Editing a nanobody against dihydrodipicolinate reductase

The target is dihydrodipicolinate reductase from Alphaproteobacteria, possibly just one domain of it: MMKLNTVIMTAITVACLGMSTAFADVYMTGKEVAALVVGNTIEGQYRECTIGRKDFSEFFDEDGTVRGRERECRMTGNWTTYGGSWKVEDGKFCVYLGSDRTSGCFDYQVDEDGTLRRFNEEGAMDLMFKIYDGNPNNL

The starting nanobody, numbered sequentially along the chain like the target: QVQLVESGGGLVQAEGSLRLSCLVSGDVDLLLLIGWYRQAPGKQREFVARIIVGNITQYADSVRGRFTISKDNSKKTLYLQMGSLQPEDTAVYYCRLNELRTYWGQGTQVTVSS

Folding the sequences together gives this model.
Amino acid sequence: MMKLNTVIMTAITVACLGMSTAFADVYMTGKEVAALVVGNTIEGQYRECTIGRKDFSEFFDEDGTVRGRERECRMTGNWTTYGGSWKVEDGKFCVYLGSDRTSGCFDYQVDEDGTLRRFNEEGAMDLMFKIYDGNPNNL
Amino acid sequence: QVQLVESGGGLVQAEGSLRLSCLVSGDVDLLLLIGWYRQAPGKQREFVARIIVGNITQYADSVRGRFTISKDNSKKTLYLQMGSLQPEDTAVYYCRLNELRTYWGQGTQVTVSS
């Protein structure tokens, strides 16, 4: 069987690409997002350390509160803590961390390894994170 | 009212197998987060395996390849097939369901003798 060189196998490649992207286009419901993050902690996956990028961790409590910590990436030393709230509203998972931080309702997808991707209202991915059980940072 | 009831624990020799079940009752949606945790005497409760949204399975490194998690939505039951059991797998095994809040079962004892 010819390996395919090829340009001739283009039709198969296109079909495979179409099938591959179908799973990436489905957004989670807000209730599904809550099931993953409530009672647990998120930590960002993207760590390119440019000026302004932060290391962060956020615990989502069952009472509707969020407690977080952040610091400039590649810095050692003290964390800055902050708080806010979450809720499920109109089928979306919403987070309100103050006017200079994340506030609003977002769309999410989950990867096969359990990593979540968050999408803003313009459809652009603006966050990737992993979920850790419980409150390991005692926030 | 949501209840989770584990069963299938017991005493087994090393290299043996057991199958745990978790029956979920009440008005809940099993499409969310459900899984198994365990607690050995004197240790903190630790993650074993879970099924998350999208039917994605995750395993702790210590059980990967030996344990298999599955569920049957029509029976509202979560399963854990445990193979190649070792004495360090001895623990109380708990079922956990997460929605807008967390639900836990009362646990089932698994004891692996050498």

All structures and binding outcomes here come from computation, and none is measured.

The first candidate makes two nanobody edits, I56K in CDR2 and N98I in CDR3. I56 rests against the target's V110 and E112, while N98 hydrogen bonds to the target backbone at A35 and V38. Predicted binding is much weaker, and no reliable complex emerges. Isoleucine cannot make asparagine's side-chain hydrogen bonds, and lysine brings charge to a partly nonpolar contact, so either edit could be responsible.

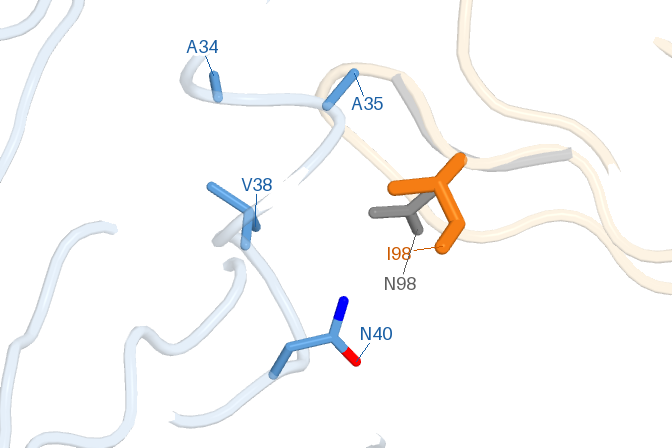
N98I laid onto the parent's pose near target A34, A35, V38 and N40, with the old side chain gray, the new one orange and target residues blue. In every panel, a dashed line is a polar contact in that particular model; only those that persist from model to model count as bonds in the text.

Next come L32I and R96K. In CDR1, L32 lies on the target helix at K31, E32 and A35. In CDR3, R96 hydrogen bonds to target N40 and forms a salt bridge with D133. Predicted binding is essentially unchanged, and the parent stays. I32 loses target K31, K96 keeps only the salt bridge, and the binder's N98 drops its bond to A35. Those lost contacts appear dispensable, at least with the charge pair intact.

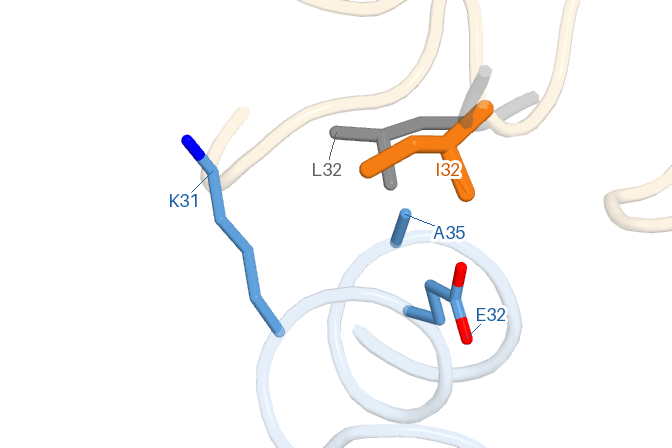
L32I beside target K31, E32 and A35.

I56T changes only the CDR2 residue that leans on target V110 and E112. The edit is predicted to diminish binding, and the nanobody's placement becomes uncertain. Threonine is branched like isoleucine but smaller and polar, so it probably covers that surface less well.

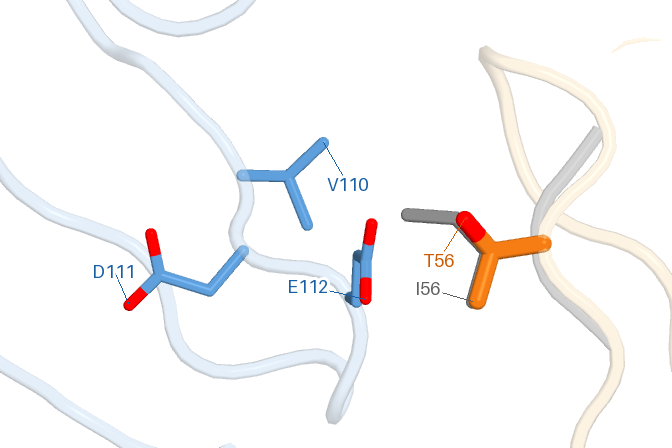
I56T laid onto the parent's pose near target V110, D111 and E112.

The following candidate combines L33I with E99W. L33, in CDR1, contacts target A35 and L36, while E99, in CDR3, only grazes K31, A34, A35 and V38. Predicted binding falls sharply, with no dependable docking. A bulky tryptophan or a side chain branched nearer the backbone might crowd the target helix, but the two effects cannot be separated.

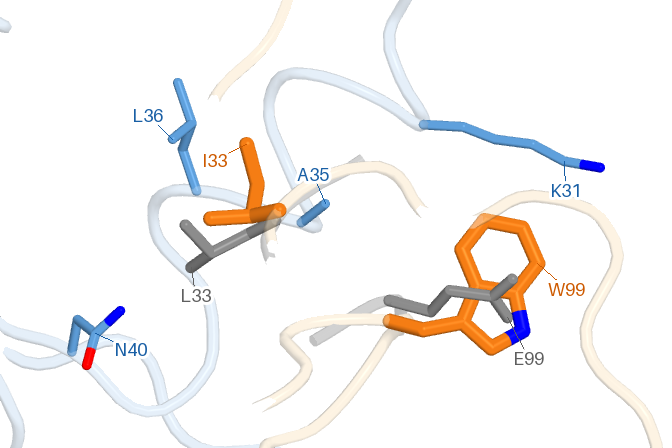
L33I and E99W near target K31, A35, L36 and N40.

R50P and L100M alter a CDR2 arginine that pairs with target D133 and a CDR3 leucine that sits against target W86. Together they are predicted to diminish binding greatly, leaving the complex unresolved. Proline removes the charge and may distort the nanobody's strand, which makes it the likelier cause, though methionine is not tested alone.

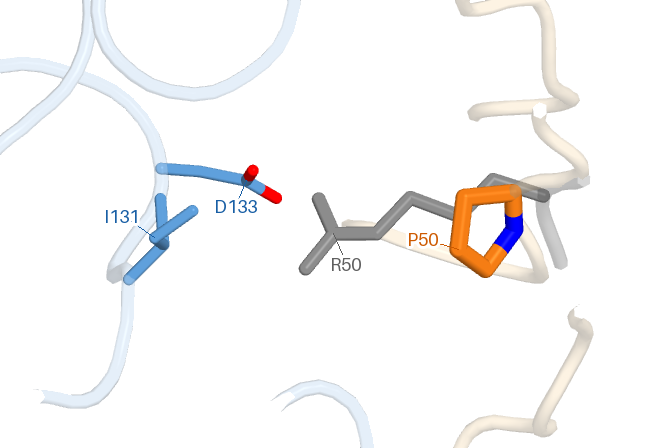
R50P laid onto the parent's pose near target I131 and D133.

L32Y is then paired with G54R. L32 touches target K31, E32 and A35, and G54, in CDR2, has no consistent partner. Predicted binding is stronger, and this candidate becomes the parent. Y32 keeps all three helix contacts, R54 forms a salt bridge with target E32, and the binder's E99 gains one with K31. Better charge matching and a broad aromatic ring on the helix may both contribute.

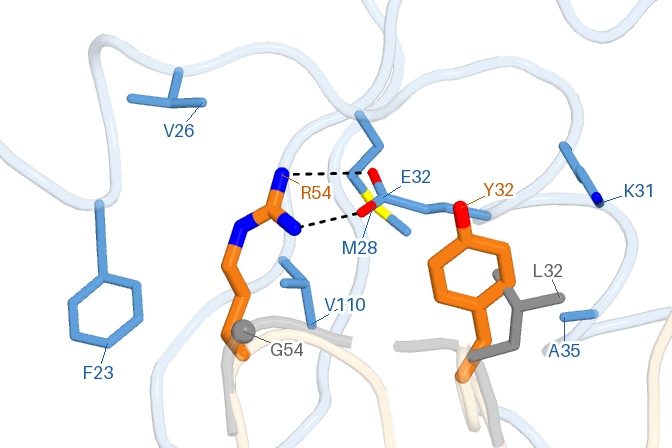
L32Y and G54R among target F23, V26, M28, K31, E32, A35 and V110.

E99G removes the CDR3 side chain now bridging to target K31. Predicted binding holds about level, and the edit is not kept. G99 merely brushes target A34, A35 and V38. The bridge apparently adds little overall, as is common for charge pairs exposed to water.

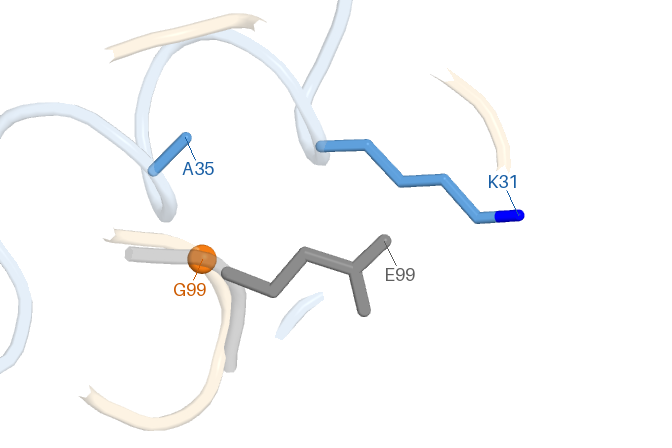
E99G beside target K31 and A35.

Another candidate carries I56L and R101Y. I56 meets target V110 and E112, and R101, in CDR3, lies along target E62. The pair is predicted to diminish binding severely, and no trustworthy pose remains. Leucine keeps the nonpolar character but changes the shape, while tyrosine removes a positive charge beside an acid. Either could matter.

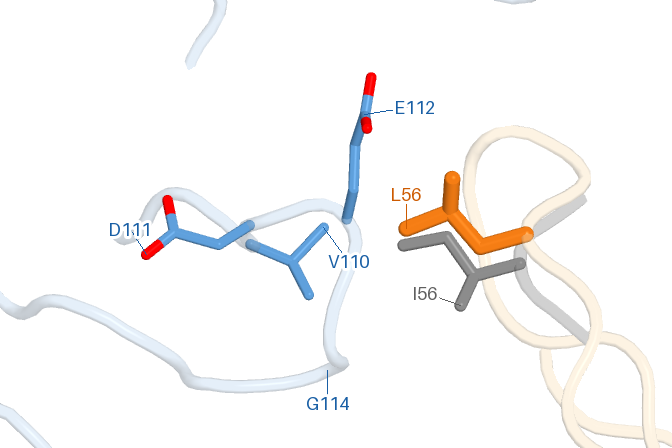
I56L near target V110, D111, E112 and G114.

Y32F and I56R change the tyrosine on target K31, E32 and A35 and the isoleucine on target V110 and E112. Predicted binding is far weaker, again without a settled complex. Phenylalanine lacks only the hydroxyl, so suspicion falls more on position 56, where every replacement so far accompanies a loss. Isoleucine's particular shape may count for more than a possible charge pair with E112.

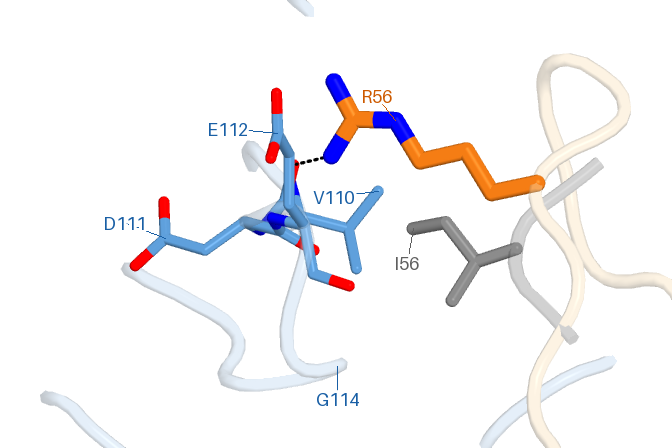
I56R near target V110, D111, E112 and G114.

R101Y now appears alone, replacing the arginine next to target E62. It is predicted to diminish binding. Y101 still touches E62, and the binder's Q58 gains a hydrogen bond to the backbone of target D113, so the contacts alone do not explain the loss. Arginine's charge may suit this acidic neighborhood. The drop is smaller than with I56L included, suggesting that leucine carries its own cost.

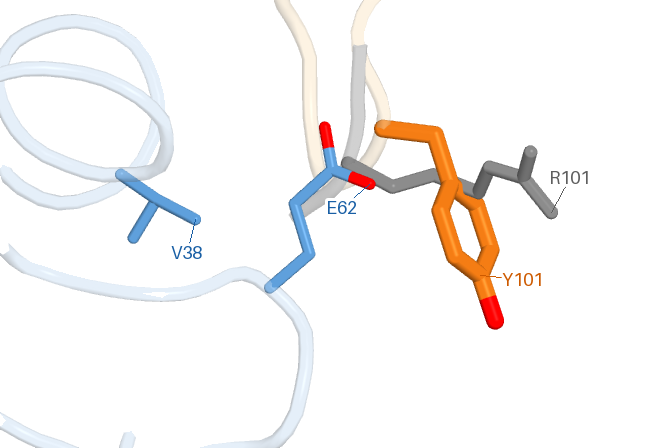
R101Y beside target V38 and E62.

In the next candidate, R54Y accompanies N98I. R54 pairs with target E32, and N98 bonds to the target backbone at A35 and V38. Predicted binding drops steeply, and the nanobody cannot be placed with confidence. Neither new side chain can reproduce the old polar interactions. Both candidates containing N98I fare very poorly, though neither isolates it.

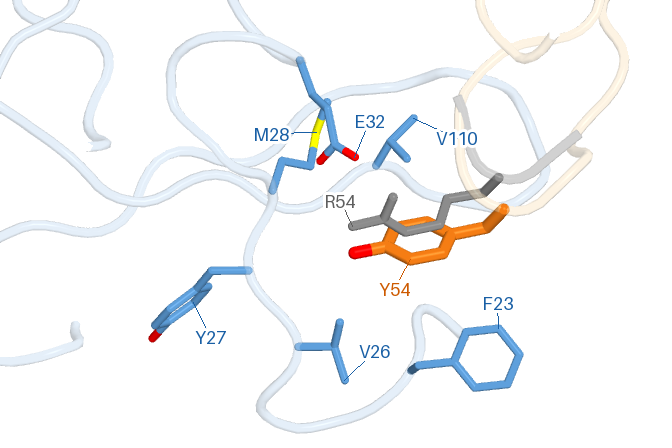
R54Y among target F23, V26, Y27, M28, E32 and V110.

I52V and R96A shorten two side chains. I52, in CDR2, contacts target L36, and R96 engages target N40 and D133. Much weaker binding is predicted, with no credible arrangement of the pair. Since lysine is tolerated at 96, losing the positive charge is a plausible cause, although valine may also loosen the contact with L36.

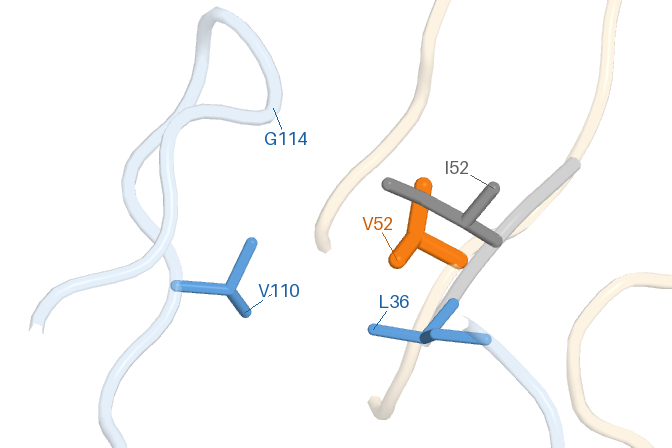
I52V near target L36, V110 and G114.

L30D is combined with E99G. L30, in CDR1, makes no lasting target contact, while E99 bridges to target K31. The combination is predicted to boost binding and becomes the parent. D30 also has no regular partner, and G99 only skims target A34, A35 and V38. Because E99G alone is neutral, the gain likely comes from L30D, by itself or with the glycine. Direct contacts do not explain it, but an effect on loop shape or local charge is possible.

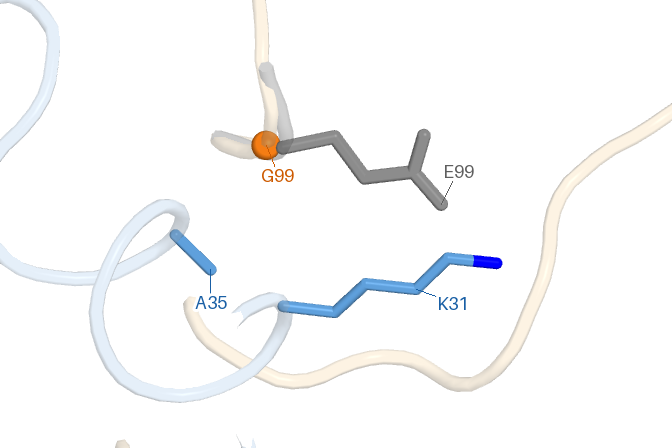
E99G beside target K31 and A35.

L33A trims the CDR1 leucine that touches target A35 and L36. Predicted binding strengthens, and the edit is carried forward. A33 retains only the contact with A35. A smaller side chain may let the target helix settle more comfortably against the surrounding loops.

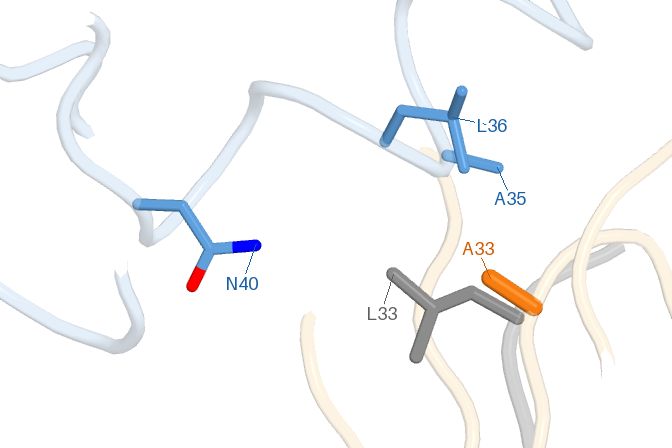
L33A near target A35, L36 and N40.

N98T replaces an asparagine that, in the current parent, simply rests on target A35. Binding is predicted to be weaker. T98 hydrogen bonds to the A35 backbone, while the binder's V53 loses contact with target V110. The new bond evidently does not ensure a better fit, and threonine's branched shape may suit this spot less well than asparagine's.

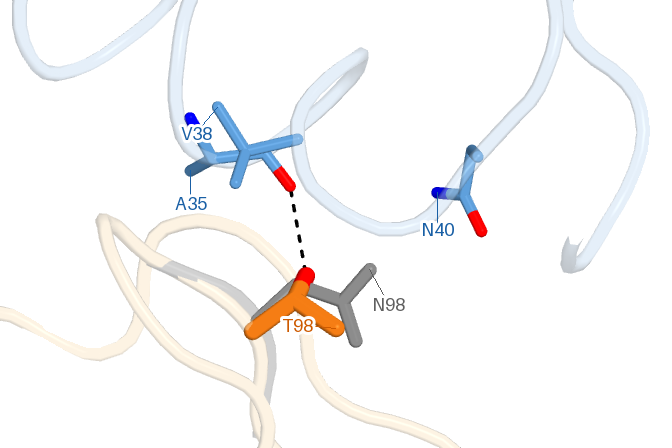
N98T near target A35, V38 and N40.

N98F and L100F put aromatic rings into CDR3, where N98 touches target A35 and L100 touches target W86. These edits are predicted to diminish binding. F98 makes only glancing contact with target A35, N40 and D133, while F100 leaves W86 for K31, A34 and V88. The binder's V53 again loses V110. The larger rings probably displace the loop, though neither can be blamed individually.

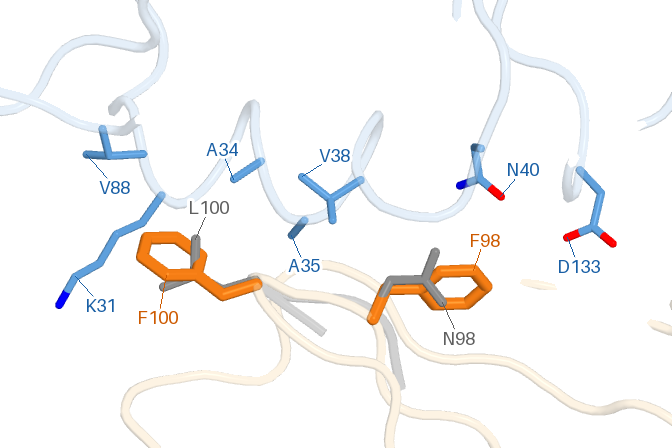
L100F and N98F among target K31, A34, A35, V38, N40, V88 and D133.

I52L changes the branching of the CDR2 residue on target L36. Predicted binding is about the same, so the parent is retained. L52 still meets L36, suggesting that either aliphatic shape serves. The binder's V53 loses target V110 here too, so that loss alone is unlikely to explain the two preceding declines.

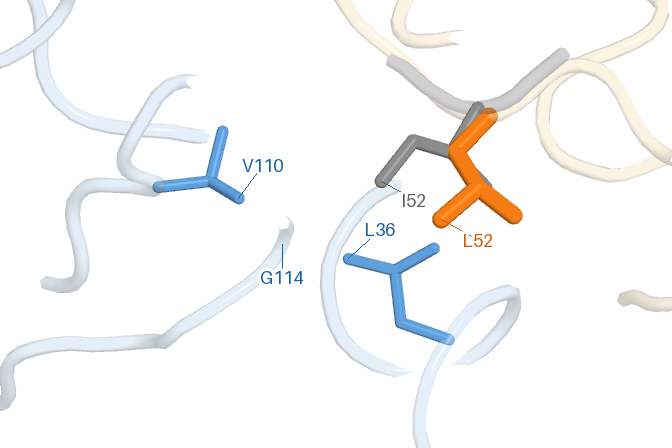
I52L near target L36, V110 and G114.

The best design overall carries L30D, L32Y, L33A, G54R and E99G. Its predicted binding is far stronger than the starting nanobody's, and its interface is confidently modelled: QVQLVESGGGLVQAEGSLRLSCLVSGDVDDLYAIGWYRQAPGKQREFVARIIVRNITQYADSVRGRFTISKDNSKKTLYLQMGSLQPEDTAVYYCRLNGLRTYWGQGTQVTVSS

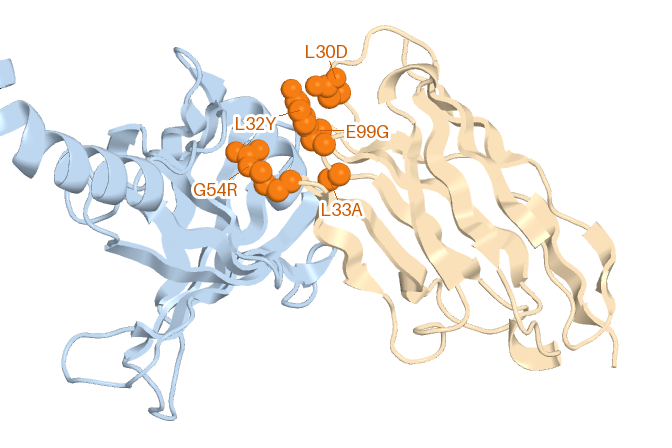
The whole final complex, with the target pale blue, the nanobody pale orange and side chains that differ from the start as orange spheres.

Against this target, the predictions favor a close fit to the helix spanning K31 to L36. The binder's Y32 lies across it, a small alanine at 33 meets A35, and isoleucine or leucine at 52 covers L36. Isoleucine at 56 is preferred against target V110 and E112, and asparagine at 98 beside A35. L100 contacts target W86, although no single edit tests it.

Around these contacts, the predictions favor positive side chains facing target acids. The binder's R50 and R96 pair with D133, which framework Y37 also hydrogen bonds, and lysine appears acceptable at 96. R101 lies beside target E62, where T102 adds hydrogen bonds. R54 pairs with target E32 and bonds to the V26 backbone. In CDR1, D29 bridges to target K31 and aspartate seems helpful at 30, while position 99 needs no side chain.

The predictions argue against replacing I56 or N98, removing those positive charges, or adding aromatic bulk to CDR3 at positions 98 to 101. Several of these cautions rest on paired edits, and the most direct evidence is against I56T, N98T and R101Y.